# Nanobody variants against the UPF0102 protein RHOS4_03930

The starting design is a nanobody that sits across a helix, neighbouring strands and loops of RHOS4_03930, a UPF0102 protein from Rhodobacterales.

Target sequence: MSGEVSYYAGQTAEEAVARIYDRSGRPVAARRWRGVSGEIDLIAREGAEVIFIEVKKSTSHAAAAARLSRRQMDRIYGAASEFLAGEPRGQLTASRFDVALVDALGRVEIIENAFAA

Starting nanobody: EVQLVESGGGLVQPGGSLTLSCAASGFISSNQPMAWYRQAPGKKRELVAGIFFGDKTEYMDSVKGRFTISRDNAKNSVYLQMNSLRAEDTAVYYCATPARGYLSFTPDGDDRVLWGQGTLVTVSS

Structure prediction before any mutation:
């Protein structure tokens, strides 16, 4: 009985977050997108804007849980630039970075524009 | 916190050259986009040149072939080499990087951009 709920619920944290973006008019364009610099968990679009999304499992929804190390930021900048090279406006495409925090109960908090030093 | 300081502006004759420098204090990733914008009197600020991941560059059409953006990550600096200057290049030039939460620029900039204080370039006979 104990492990059955998570498997038959059938949904990873990434899938839960992707569904939220899809249903809110921000269709997911890519999942686990790999560049030379690293991988982006989800990429969504809102009009001409591209949204790069990191999905984090956390017991806390505090803004501190959304913090990224310098190394993570470096990887995200590189991977984002590689993705944007394929967009109609290339490197001049409007884009932002969001963090989706997912707790053990599957509740999602989205922190838009989550880049912090 | 990142701060950007531009230098190298001045008065130059048409056809002349200048090199602008931008020194960043604080952390700038080697992959972080950096750019030069300019604003002429009475005009909107406009993106002039950008440098991106892998040192890939983009230029506005009117400066292609005349201006070159480069970076020196060891010195935490970005440069704009301006050649064959014209009167219409007269402007305050700003070094820029995306502000907190953003990963890219837009042509006009806006609150998505962290700006330096600017350096004046005057191209005049």

All structures and shifts in binding described here are computed rather than measured. Numbering runs sequentially along each chain, not by an antibody scheme.

CDR1 and Phe53 of CDR2 lie along the target helix from Arg70 to Glu82, while binder Leu47 and Phe52 meet the target loop at Leu92 and Gln91. CDR3 follows the target strand from Ser95 to Phe97, setting its Leu103 among hydrophobic residues and pairing its Arg112 with target Glu49.

## 1. Asparagine 31 to glutamine and arginine 100 to asparagine

In CDR1, Asn31 hydrogen-bonds to the backbone of target Asp74 and touches Tyr77 and Gly78. In CDR3, Arg100 rests against target Phe115 and Ala116. With both changed, predicted binding is reduced. The variant cannot be placed reliably on the target, and neither change can be singled out.

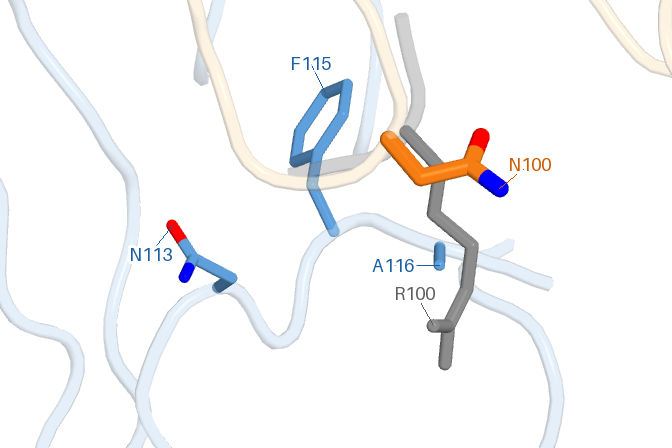
Arginine 100 to asparagine near target Asn113, Phe115 and Ala116, with the old side chain gray, the new one orange and target residues blue. In every panel, a dashed line is a polar contact in that particular model; the discussion ignores those that don't recur across predictions.

## 2. Glycine 101 to valine

Gly101 in CDR3 shares a main-chain hydrogen bond with target Phe97. Valine is expected to hurt badly. No dependable complex emerges, but a branched side chain may obstruct the close approach of the two backbones.

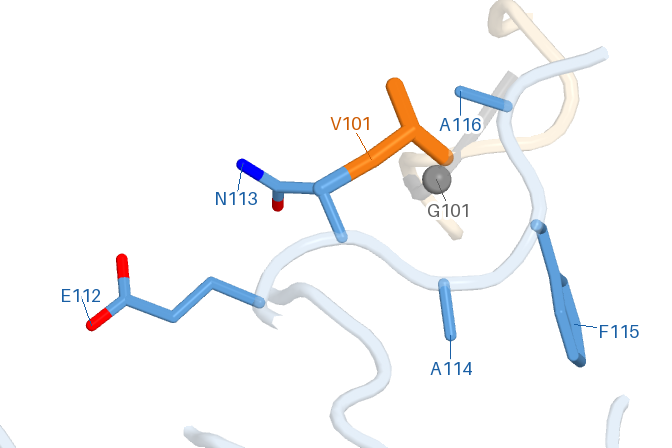
Glycine 101 to valine beside the target stretch from Glu112 to Ala116.

## 3. Phenylalanine 52 to histidine and arginine 112 to valine

Binder Phe52 leans on target Gln91, and binder Arg112 forms the salt bridge with Glu49. Together these changes are predicted to diminish binding sharply. The new arrangement is uncertain. Valine cannot keep the charge pair and histidine offers less hydrophobic surface, so either could be responsible.

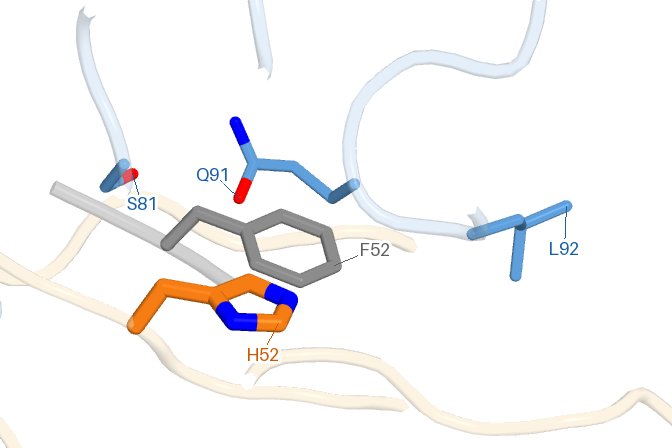
Phenylalanine 52 to histidine, with target Ser81, Gln91 and Leu92.

## 4. Valine 113 to leucine

Val113 in CDR3 has no persistent contact with the target. Predicted binding is reduced with leucine, and the nanobody's placement becomes unclear. The contacts do not explain this.

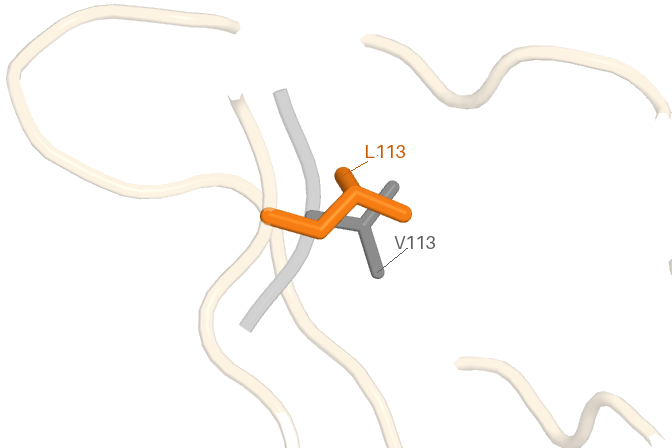
Valine 113 to leucine, with no target residue close enough to draw.

## 5. Arginine 100 to isoleucine

Here binder Arg100, which lies against target Phe115 and Ala116, changes alone. Isoleucine is expected to hurt. It keeps Phe115 but no longer reaches Ala116, suggesting that hydrophobic character alone is not what this position needs.

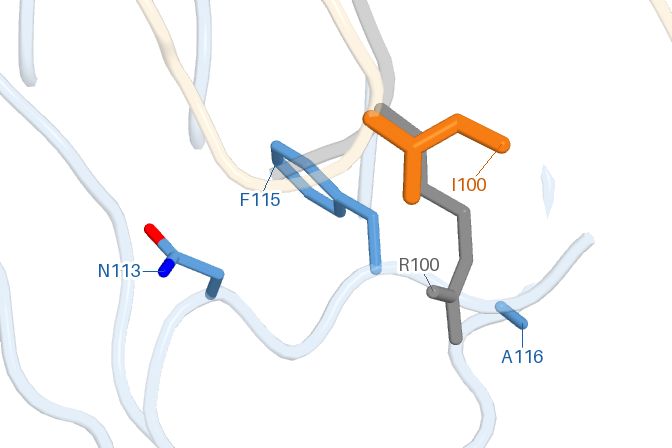
Arginine 100 to isoleucine beside target Asn113, Phe115 and Ala116.

## 6. Proline 33 to valine

Pro33 in CDR1 sits against target Tyr77. The change is predicted to diminish binding, so the starting design remains the incumbent. There is no trustworthy geometry to inspect, but proline often stacks well on aromatic rings and may also steady the loop.

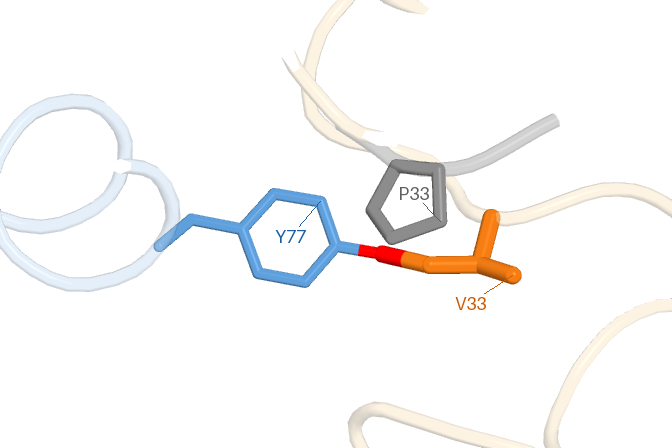
Proline 33 to valine next to target Tyr77.

## 7. Phenylalanine 53 to histidine and tyrosine 102 to leucine

Binder Phe53 covers Gly78, Ser81 and Glu82 on the target helix, while Tyr102 in CDR3 touches target Arg96 and Asn113. Predicted binding is improved, and both changes enter the incumbent.

His53 stays on Gly78 and Ser81, and Leu102 only grazes target Tyr77 and Ser95. Binder Ser104 trades its hydrogen bonds to the target backbone at Thr93 and Ser95 for one at Gln91. Binder Arg112 gains a hydrogen bond to target Asn113, and Arg100 leaves target Ala116. Histidine may suit the polar helix surface better, though the credit cannot be divided between the changes.

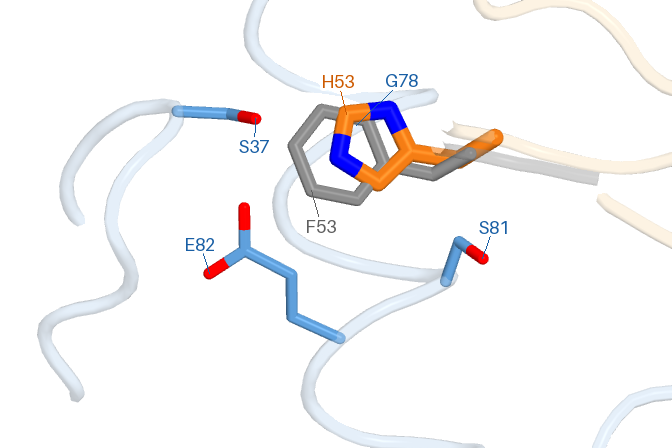
Phenylalanine 53 to histidine among target Ser37, Gly78, Ser81 and Glu82.

## 8. Threonine 106 to serine

Thr106 in CDR3 meets Ala94 in the target loop. With serine, predicted binding is greatly reduced, and the complex cannot be modelled with confidence. Serine keeps the hydroxyl, so the missing methyl group probably matters, for packing or for loop shape.

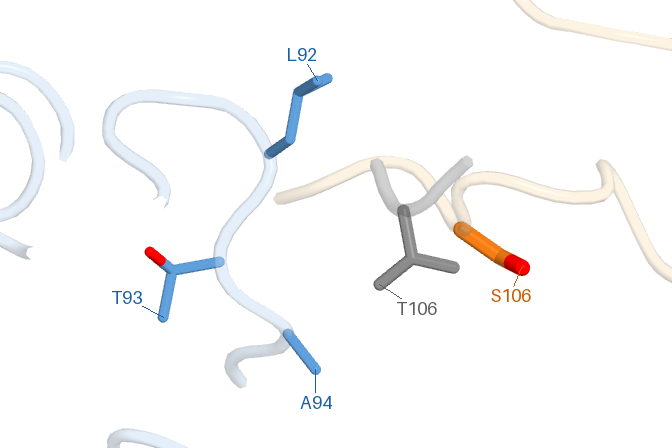
Threonine 106 to serine alongside target Leu92, Thr93 and Ala94.

## 9. Arginine 100 to proline

In the incumbent, Arg100 only brushes target Asn113, Phe115 and Ala117. Proline is predicted to boost binding and is carried forward.

Pro100 itself just skims Phe115, but its neighbours rearrange. Leu102 now rests on target Arg96, Leu103 gains a main-chain hydrogen bond with target Ser95, and Ser104 returns from the target backbone at Gln91 to Thr93. Binder Arg112 loses its bond to Asn113. Since isoleucine did not help, albeit in the starting background, the likely benefit is proline's restraint of the CDR3 backbone.

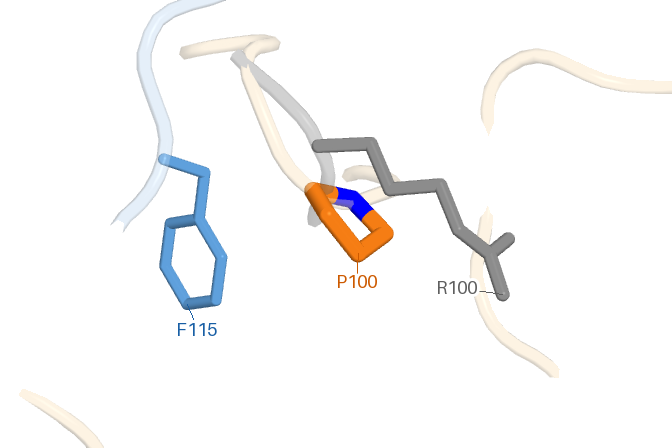
Arginine 100 to proline near target Phe115.

## 10. Phenylalanine 52 to methionine

The ring of binder Phe52 lies against target Gln91. Methionine is expected to hurt severely. The variant finds no well-defined position, but a flexible chain is plausibly a poor substitute for a flat hydrophobic ring. The earlier histidine variant fits that reading, although it carried a second change.

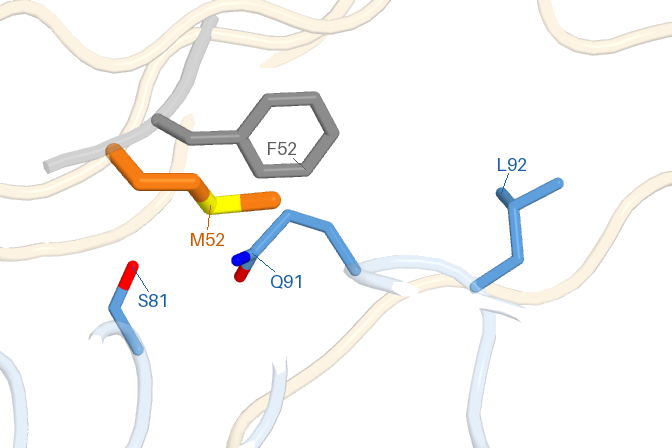
Phenylalanine 52 to methionine, with target Ser81, Gln91 and Leu92.

## 11. Serine 104 to glycine

Binder Ser104 hydrogen-bonds to the backbone of target Thr93 and Ser95, and to the Ser95 side chain. Glycine is predicted to diminish binding steeply. It makes only glancing contact along target Gln91 to Ser95. Binder Leu103 also loses target Phe52 and Ile76, and Pro33 leaves target Tyr77, so the hydroxyl appears to help seat the wider interface.

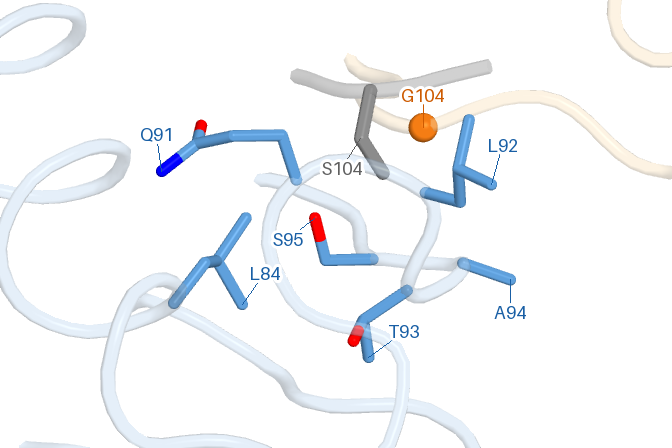
Serine 104 to glycine beside target Leu84 and Gln91 through Ser95.

## 12. Serine 29 to asparagine and serine 104 to tyrosine

Ser29 in CDR1 hydrogen-bonds to target Asp74 and touches Tyr77, while binder Ser104 holds target Thr93 and Ser95. Predicted binding is much reduced, with no reliable bound arrangement. Either larger residue could disrupt a close polar fit, and their effects cannot be separated.

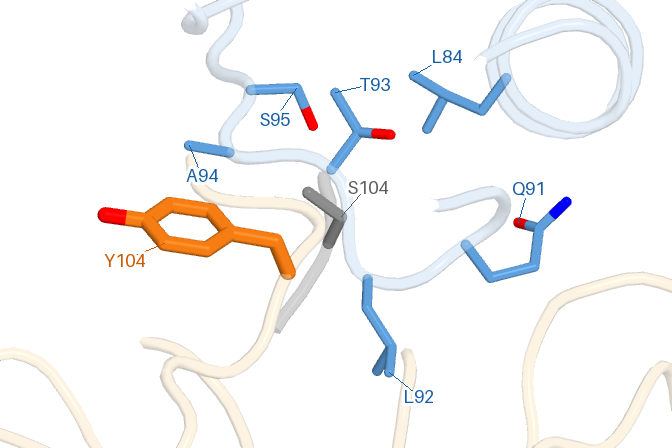
Serine 104 to tyrosine, with target Leu84 and Gln91 through Ser95.

## 13. Serine 29 to lysine

Binder Ser29, against target Asp74 and Tyr77, now changes alone. Lysine is expected to hurt considerably, and its contacts cannot be assigned with confidence. Although its charge complements aspartate, it may be too long for a site that serine already reaches.

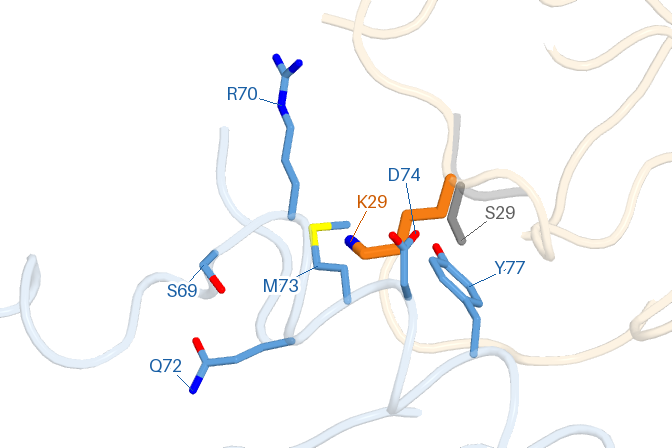
Serine 29 to lysine, laid onto the earlier design's pose, near target Arg70, Met73, Asp74 and Tyr77.

## 14. Glutamine 32 to tryptophan

Gln32 is among the CDR1 residues surrounding target Tyr77. This change is predicted to diminish binding greatly. Tryptophan still touches Tyr77, but binder Phe27 loses target Met73, and Asn31 loses both its hydrogen bond to target Asp74 and its contact with Gly78. The bulky ring probably pushes CDR1 partly off the helix.

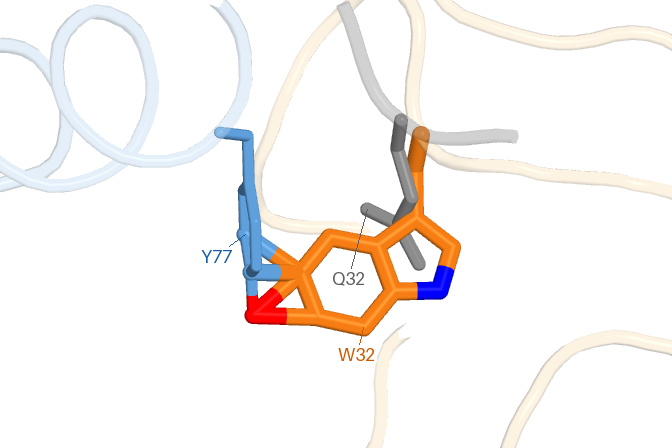
Glutamine 32 to tryptophan next to target Tyr77.

## 15. Phenylalanine 105 to valine

In the incumbent, Phe105 of CDR3 lies against target Leu92. Valine is expected to help, and this variant becomes the incumbent. Val105 has only faint contact with target Gln91, Leu92 and Thr93, but binder Phe52 now reaches Leu92. The smaller side chain may let that target loop settle against CDR2.

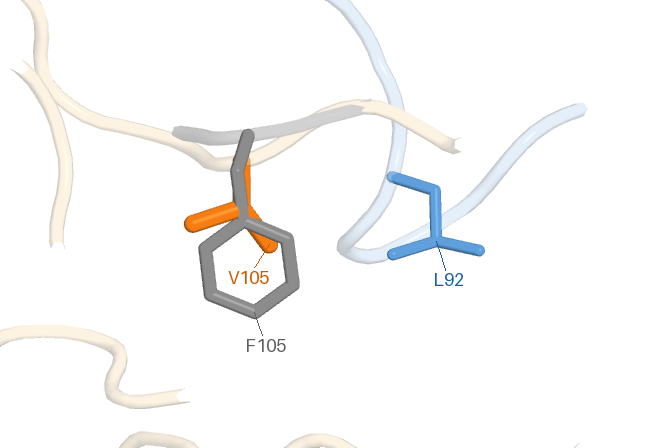
Phenylalanine 105 to valine beside target Leu92.

## 16. Leucine 102 to arginine and arginine 112 to aspartate

Binder Leu102 rests on target Arg96, while binder Arg112 pairs with Glu49 and hydrogen-bonds to the Ser95 backbone. Predicted binding is sharply reduced.

Arg102 takes over both polar interactions, stays against Arg96 and bonds to target Asn113, whereas Asp112 makes no lasting contact. Binder Thr106 moves from target Ala94 to touch and hydrogen-bond with Leu92, which binder Pro107 loses, and Ser104 gives up its bond to the Ser95 side chain. Relocating the salt bridge may distort CDR3, or Glu49 may repel the aspartate.

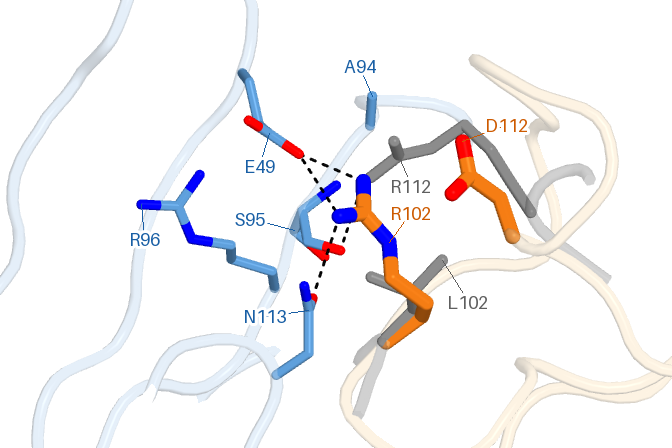
Leucine 102 to arginine and arginine 112 to aspartate, with target Glu49, Ala94, Ser95, Arg96 and Asn113.

## The resulting design

The best design is variant 15, carrying His53, Pro100, Leu102 and Val105. Its predicted binding is greatly improved over the start, and its interface is modelled with confidence.

Final nanobody: EVQLVESGGGLVQPGGSLTLSCAASGFISSNQPMAWYRQAPGKKRELVAGIFHGDKTEYMDSVKGRFTISRDNAKNSVYLQMNSLRAEDTAVYYCATPAPGLLSVTPDGDDRVLWGQGTLVTVSS

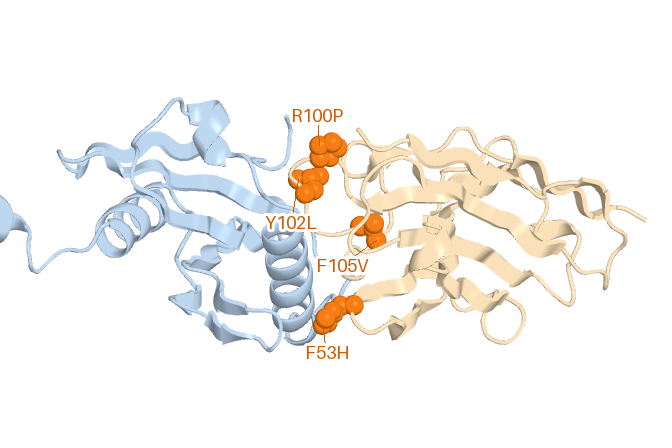
The whole final complex, with the target pale blue, the binder pale orange and side chains that differ from the start as orange spheres.

## What this target wants

Along the target strand, the predictions favor a closely fitted CDR3: Gly101 for backbone pairing, Ser104 for its small hydrogen-bonding side chain, Thr106 against target Ala94, and Arg112 opposite target Glu49. Binder Leu103, never varied, supplies the hydrophobic centre. Proline at 100 and the smaller valine at 105 seem to help by improving their neighbours' contacts.

On the target helix, the favored arrangement keeps binder Ser29 and Asn31 at Asp74, with Gln32 and Pro33 around Tyr77. Binder His53, which hydrogen-bonds to target Glu82 in the final model, is supported only together with Leu102. Against target Gln91 and Leu92, binder position 52 does best with phenylalanine.

The predictions argue against adding bulk at binder positions 29, 32 and 101, trimming Ser104 or Thr106, and moving the arginine from 112 to 102 with an aspartate left behind.